# Shaping a nanobody against a fungal YCII-related protein

The starting design is a 122-residue nanobody that sits on a largely helical patch of a YCII-related domain-containing protein from Sordariomycetes.

Target sequence: MATAPRSYEFVLVIPDKPGPEVRAKRLEVRPYHFSDMNPSLKDGWLKMGGGLLNEIPEDDNDANTYDFAGSIMVLVAESKEDAINKIKDDIYVRAGVWDLEKAQVYPFKKGFRFP

Starting nanobody: EVQLQASGGGLVQAGGSLRLSCAASGSGWSIVYAAWYRQSPGKERELVAKSRYEDKSYADSVKGRFTISNDAAKNTVDLQMNSLKPEDTAVYYCNAVFVNSLPVLVEELDVWGQGTQVTVSS

Residues are numbered sequentially along each chain, without an antibody numbering scheme. All structures and binding effects here, however plausible, are predictions rather than measurements.

In CDR1, Ser30 rests on target Pro31, and Val32 on target Pro31, Tyr32 and Ser35. In CDR2, Arg52 reaches target Tyr32, Ser35 and Asp36, while Tyr53 lies against target Glu28, Val29, Tyr32 and Ile91. CDR3 meets target Arg30, Pro31, Phe34 and Ser35. Every change is made in the nanobody, and the parent sequence is always the best design so far.

## 1. Positions 101, 103 and 106

Problem: Do serine 101 to glutamine, proline 103 to glycine and valine 106 to isoleucine bring a gain of affinity?

Solution: Yes, predicted affinity improves, and this mutant becomes the parent sequence. In CDR3, Gln101 trades a backbone hydrogen bond to target Arg30 for packing on target Pro31. The larger Ile106 keeps target Phe34 and adds Met37, while Gly103 gives up only glancing contacts. Extra packing may help, but no single change can take the credit.

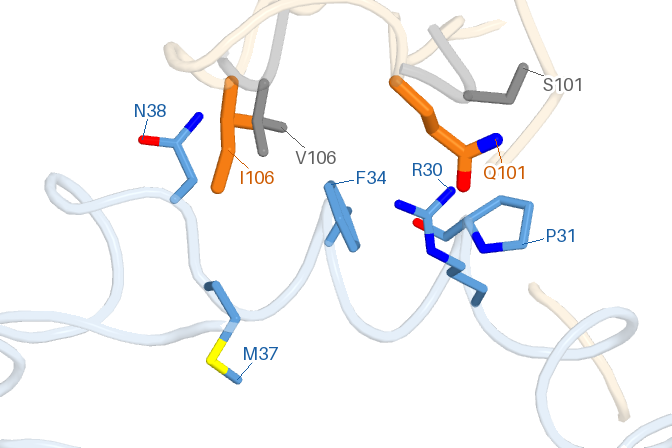
Valine 106 to isoleucine and serine 101 to glutamine near target Arg30, Pro31, Phe34 and Met37, with old side chains gray, new ones orange and target residues blue. Dashes in these pictures mark polar contacts in a single prediction; the text counts only contacts that most of the models share.

## 2. Position 54

Problem: Should I prioritize glutamate 54 to lysine when choosing binders to make?

Solution: There is no particular reason to, as predicted binding is about the same, so the parent sequence stays. Glu54 in CDR2 has no lasting target contact. Lys54 brings a positive charge near target Lys25, apparently at little cost.

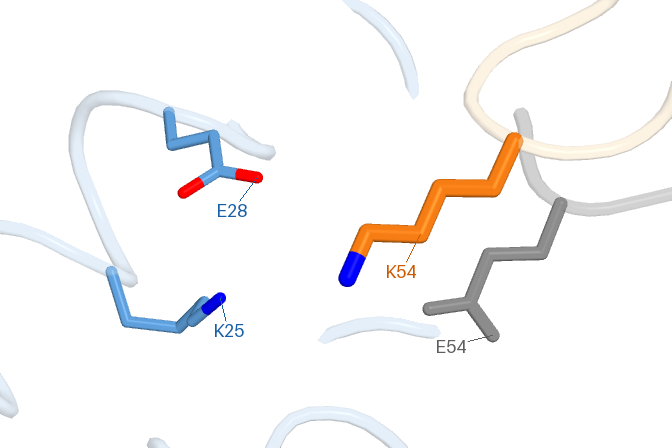
Glutamate 54 to lysine, with target Lys25 and Glu28.

## 3. Position 52

Problem: Is binding enhanced by arginine 52 to isoleucine?

Solution: No, predicted binding is greatly diminished, and the mutant has no reliable placement on the target. Arg52 hydrogen-bonds to target Ser35 and forms a salt bridge with Asp36. A nonpolar isoleucine side chain can do neither, which probably explains the loss.

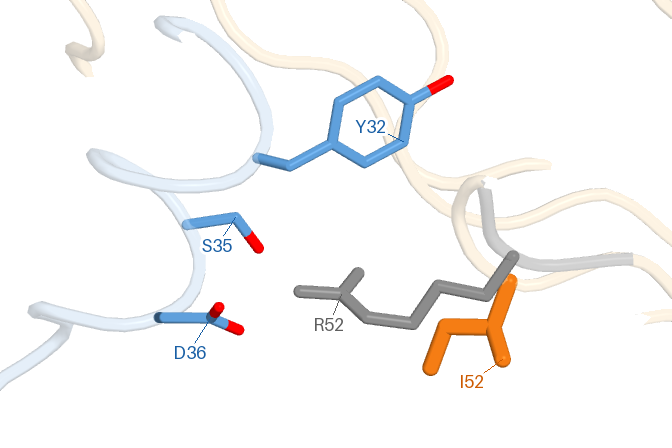
Arginine 52 to isoleucine, laid onto the parent's pose beside target Tyr32, Ser35 and Asp36.

## 4. Positions 31, 52 and 108

Problem: Where does a mutant with isoleucine 31 to glutamate, arginine 52 to leucine and glutamate 108 to arginine land relative to the parent sequence?

Solution: Far below it in predicted binding, with no dependable pose. Ile31 only grazes target Tyr32, but Arg52 and Glu108 both hydrogen-bond to target Ser35. Losing Arg52 could be enough, so the cost of the other changes is unknown.

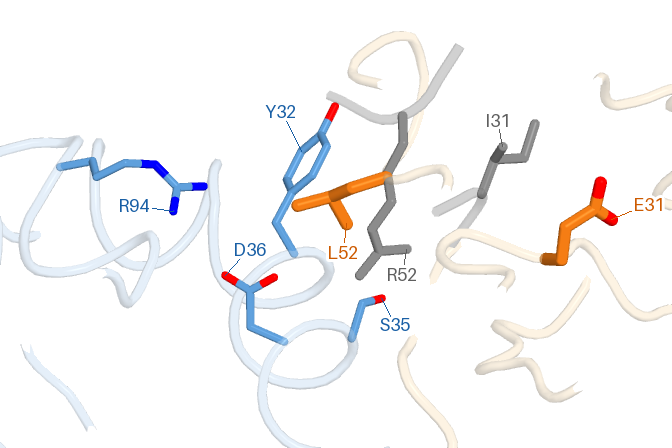
Arginine 52 to leucine and isoleucine 31 to glutamate, with target Tyr32, Ser35, Asp36 and Arg94.

## 5. Positions 31, 32 and 52

Problem: How do isoleucine 31 to leucine, valine 32 to proline and arginine 52 to lysine alter the interaction?

Solution: The predicted interaction is sharply diminished, and the docking is uncertain. Lysine keeps the positive charge but lacks arginine's broad hydrogen-bonding head. Proline may also distort CDR1 where Val32 fits against the target, so lysine is not necessarily to blame.

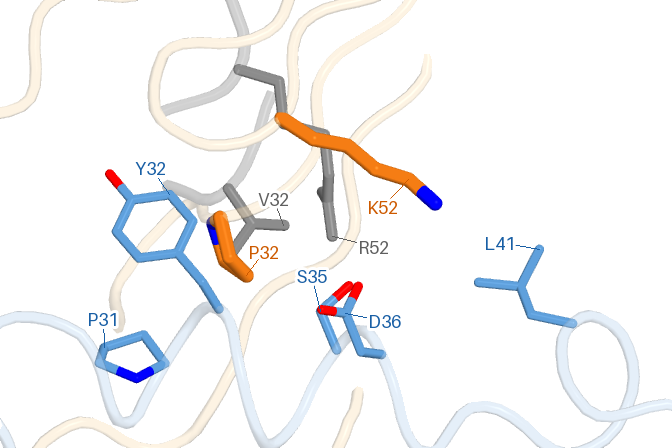
Valine 32 to proline and arginine 52 to lysine, with target Pro31, Tyr32, Ser35 and Asp36.

## 6. Positions 33, 54 and 102

Problem: With tyrosine 33 to threonine, glutamate 54 to lysine and leucine 102 to arginine, is the binder stronger or weaker?

Solution: It is predicted to be stronger, and all three changes carry forward. Positions 33 and 102 make no persistent target contact before or after, and Lys54 again sits near target Lys25. Lys54 alone is neutral, which points to the other changes or the combination, though the contacts offer no explanation.

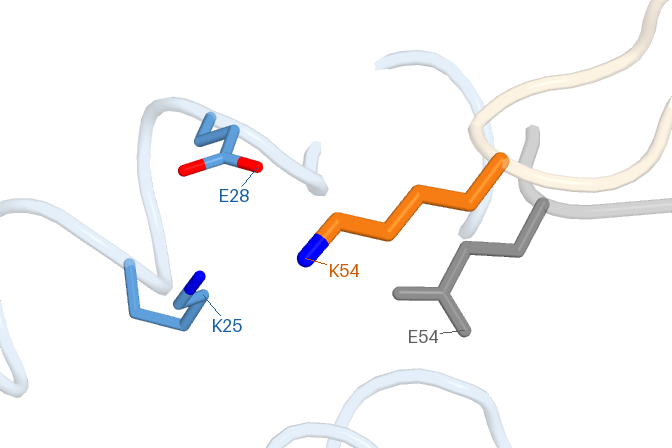
Glutamate 54 to lysine in this mutant, beside target Lys25 and Glu28.

## 7. Positions 33, 54 and 108

Problem: Is affinity gained through threonine 33 to aspartate, lysine 54 to proline and glutamate 108 to threonine?

Solution: No, predicted affinity drops steeply, and no clear pose emerges. In the parent sequence, Glu108 hydrogen-bonds to target Ser35 and Asn38, which the shorter threonine may not reach. Proline could also strain CDR2.

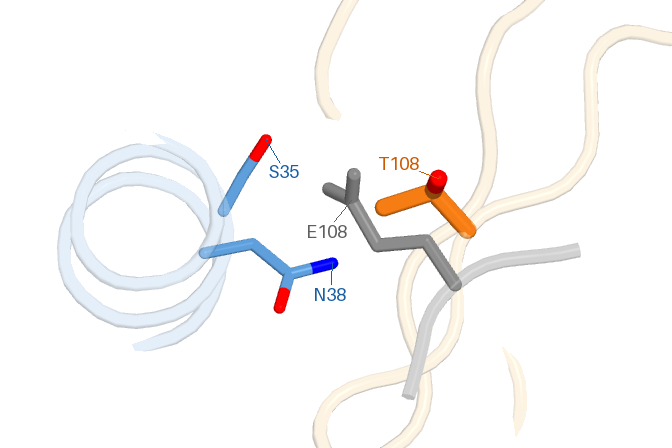
Glutamate 108 to threonine, with target Ser35 and Asn38.

## 8. Positions 32, 53 and 101

Problem: Should I prioritize a mutant with valine 32 to tyrosine, tyrosine 53 to isoleucine and glutamine 101 to tyrosine?

Solution: No, deprioritize it: predicted binding falls a long way, and its placement is unresolved. Tyrosine may crowd the space Val32 fills, while isoleucine lacks Tyr53's broad ring and its hydrogen bond to target Glu28. The parent's Gln101 contacts with target Arg30 and Phe34 are also at stake.

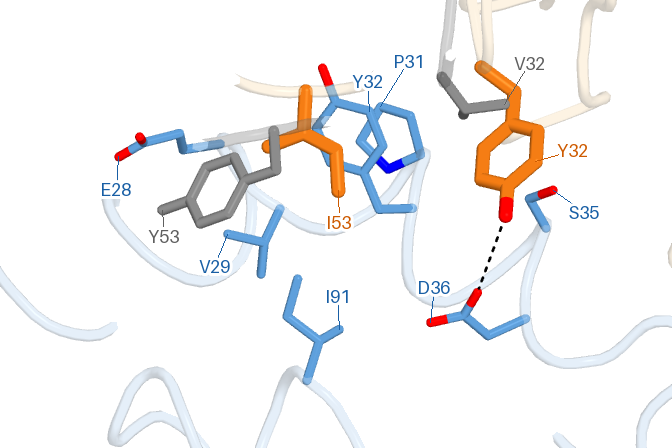
Tyrosine 53 to isoleucine and valine 32 to tyrosine, with target Glu28, Val29, Pro31, Tyr32 and Ile91.

## 9. Positions 31, 32 and 102

Problem: Do isoleucine 31 to proline, valine 32 to threonine and arginine 102 to isoleucine enhance binding?

Solution: No, predicted binding is diminished. Thr32 keeps valine's shape and its three target partners, Pro31, Tyr32 and Ser35. Position 31 still only brushes the target, and position 102 stays clear. The contacts leave the decline unexplained, although threonine's hydroxyl may suit this spot less than a methyl group.

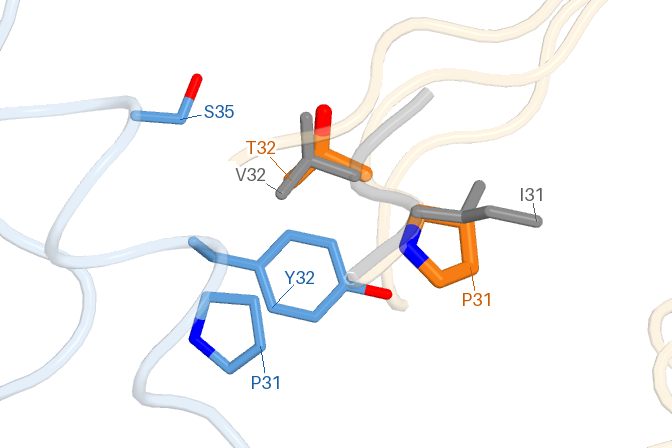
Valine 32 to threonine and isoleucine 31 to proline, with target Pro31, Tyr32 and Ser35.

## 10. Positions 30, 32 and 53

Problem: Where do serine 30 to glycine, valine 32 to leucine and tyrosine 53 to aspartate leave the binder?

Solution: Far below the parent sequence in predicted binding, without a trustworthy pose. Glycine removes a side chain resting on target Pro31, and leucine may overfill Val32's space. Aspartate puts a negative charge where Tyr53 meets target Glu28 and the nonpolar Val29 and Ile91. Any of these could contribute.

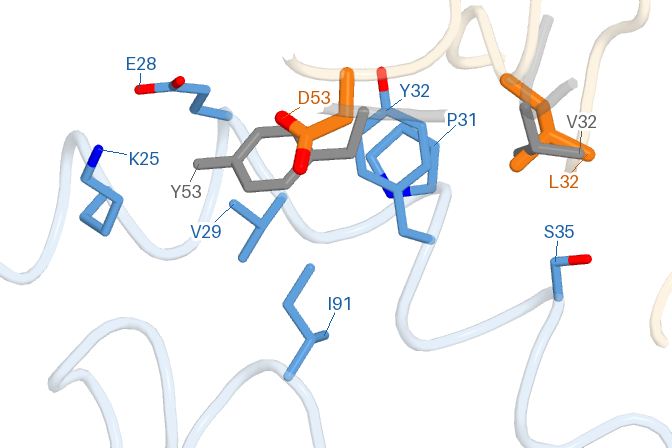
Tyrosine 53 to aspartate and valine 32 to leucine, with target Glu28, Val29, Pro31, Tyr32 and Ile91.

## 11. Position 104

Problem: How does valine 104 to glycine alter the interaction?

Solution: The predicted interaction is greatly enhanced, and this mutant becomes the parent sequence. Neither residue makes a stable target contact. Elsewhere, Gln101 loses its hydrogen bond to target Arg30 and Ile106 leaves target Met37, so the contacts do not account for the gain. A second glycine beside Gly103 may let CDR3 turn more easily.

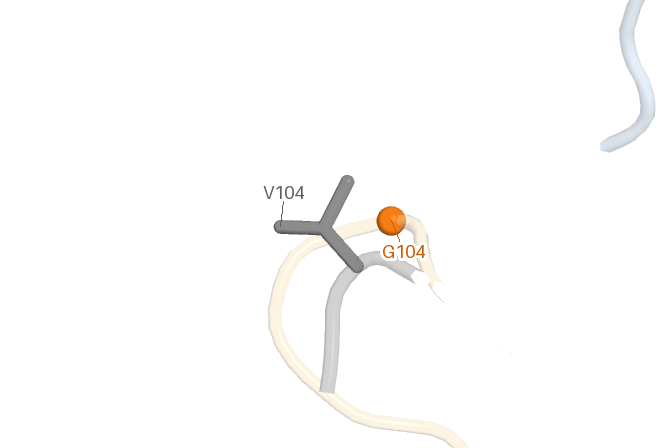
Valine 104 to glycine, with no target residue near enough to draw.

## 12. Position 32

Problem: Is the valine 32 to glutamate mutant a stronger or weaker binder than the parent sequence?

Solution: It is predicted to be much weaker. Glu32 gains a hydrogen bond to target Ser35 but no longer packs on target Pro31. Meanwhile, Arg52 loses its own bond to that serine, and Val99 stops packing on it. A long, charged side chain seems to disrupt a spot suited to a compact, nonpolar one.

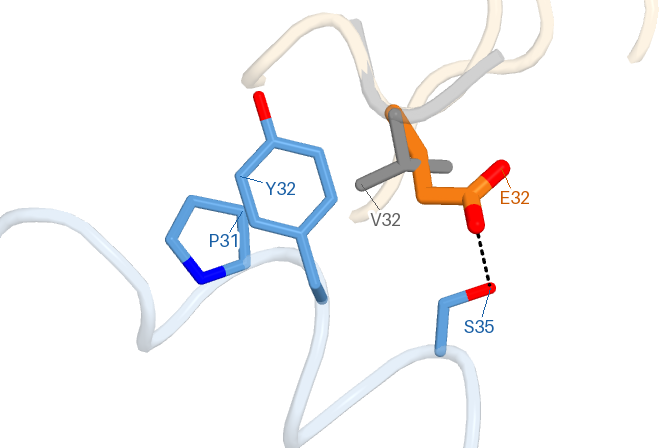
Valine 32 to glutamate, with target Pro31, Tyr32 and Ser35.

## 13. Positions 52, 101 and 106

Problem: Are arginine 52 to tyrosine, glutamine 101 to tyrosine and isoleucine 106 to leucine a gain-of-affinity combination?

Solution: No, predicted affinity is much reduced. Tyr101 and Leu106 keep their predecessors' contacts, both including target Phe34. Tyr52 hydrogen-bonds to target Asp36 but loses the salt bridge and the bond to target Ser35, and neighboring Tyr53 lets go of target Glu28. A new salt bridge from binder Asp55 to target Arg94 apparently does not compensate.

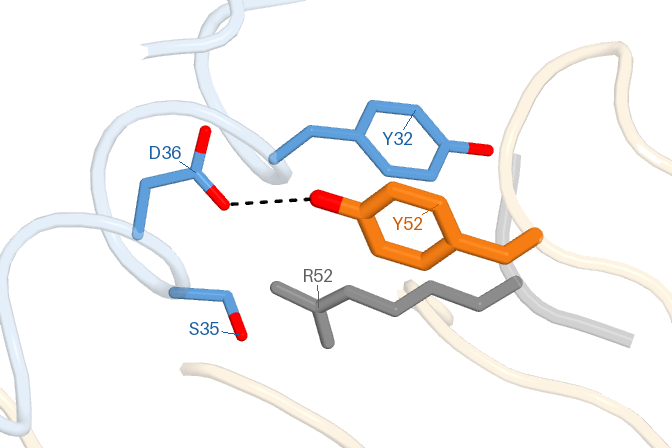
Arginine 52 to tyrosine, with target Tyr32, Ser35 and Asp36.

## 14. Positions 103, 104 and 106

Problem: Should I prioritize glycine 103 to tryptophan combined with glycine 104 to valine and isoleucine 106 to valine?

Solution: No, predicted binding falls heavily. Trp103 adds packing on target Arg30, Phe34, Tyr66 and Phe68, but both Gln101 and the shortened Val106 lose target Phe34. Restoring Val104 also reverses a change that helps greatly on its own, and is probably part of the cost.

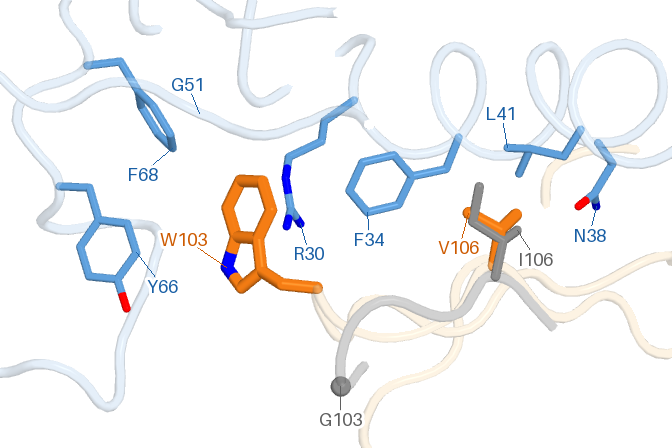
Glycine 103 to tryptophan and isoleucine 106 to valine, with the parent laid onto the new pose near target Arg30, Phe34, Tyr66 and Phe68.

## 15. Positions 54, 99 and 106

Problem: Is binding enhanced by lysine 54 to tyrosine, valine 99 to proline and isoleucine 106 to aspartate?

Solution: No, predicted binding is severely diminished, and the mutant finds no convincing pose. In the parent sequence, Val99 covers target Pro31, Phe34 and Ser35, while Ile106 lies on target Phe34 and Asn38. Proline may bend CDR3, and aspartate is a poor partner for an aromatic face. Tyr54's effect cannot be separated from theirs.

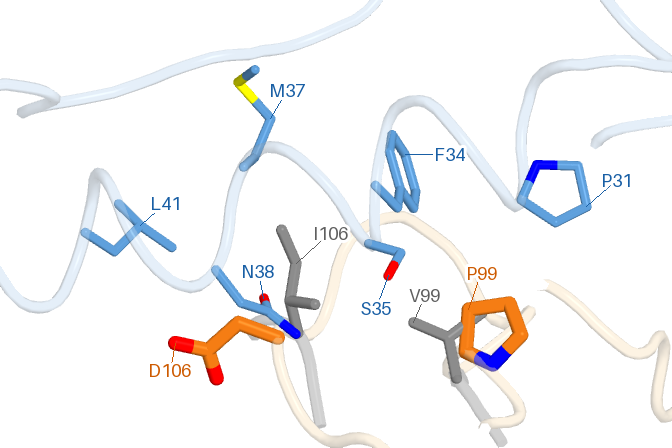
Valine 99 to proline and isoleucine 106 to aspartate, with target Pro31, Phe34, Ser35 and Asn38.

## 16. Position 52

Problem: Where does arginine 52 to asparagine land relative to the parent sequence?

Solution: Below it in predicted binding. Asn52 holds none of arginine's contacts with target Tyr32, Ser35 and Asp36, and Val99 slips off target Ser35. Polarity alone seems insufficient without arginine's reach and charge.

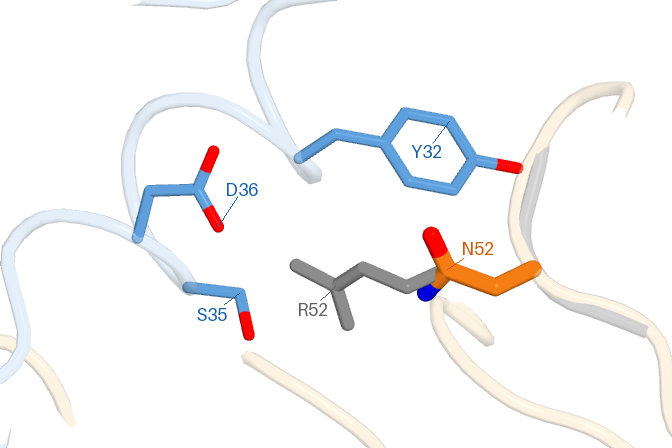
Arginine 52 to asparagine, with target Tyr32, Ser35 and Asp36.

## What this target wants

The best design is mutant 11, carrying Thr33, Lys54, Gln101, Arg102, Gly103, Gly104 and Ile106. It is predicted to bind far better than the start, with moderate confidence in the modelled interface.

Final nanobody: EVQLQASGGGLVQAGGSLRLSCAASGSGWSIVTAAWYRQSPGKERELVAKSRYKDKSYADSVKGRFTISNDAAKNTVDLQMNSLKPEDTAVYYCNAVFVNQRGGLIEELDVWGQGTQVTVSS

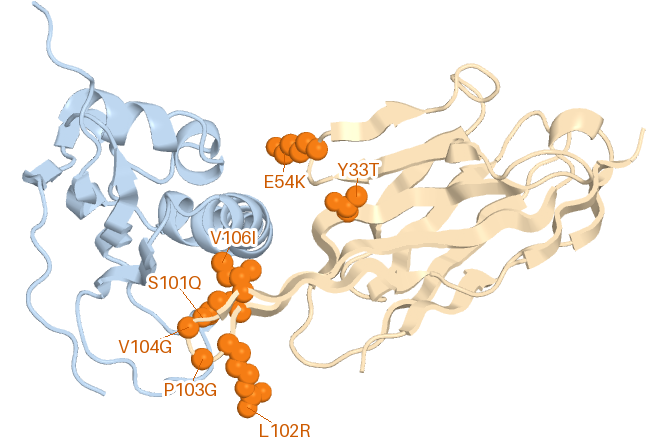
The final complex, with the target pale blue, the binder pale orange and side chains that differ from the start as orange spheres.

The predictions favor arginine at binder position 52, paired with target Ser35 and Asp36, and a compact, nonpolar valine at 32, against target Pro31 and Tyr32. They also favor glycine over valine at 104, although it makes no steady contact.

With less certainty, since these positions change only alongside others, they favor aromatic Tyr53 over target Val29 and Ile91, nonpolar Val99 and Ile106 on target Phe34, and Glu108 as a hydrogen-bond partner for target Ser35. Position 54 tolerates either charge.

The predictions argue against replacing Arg52 or placing a negative charge at 32, and they suggest caution with bulky residues at 32 or in the CDR3 turn, even where these add contacts.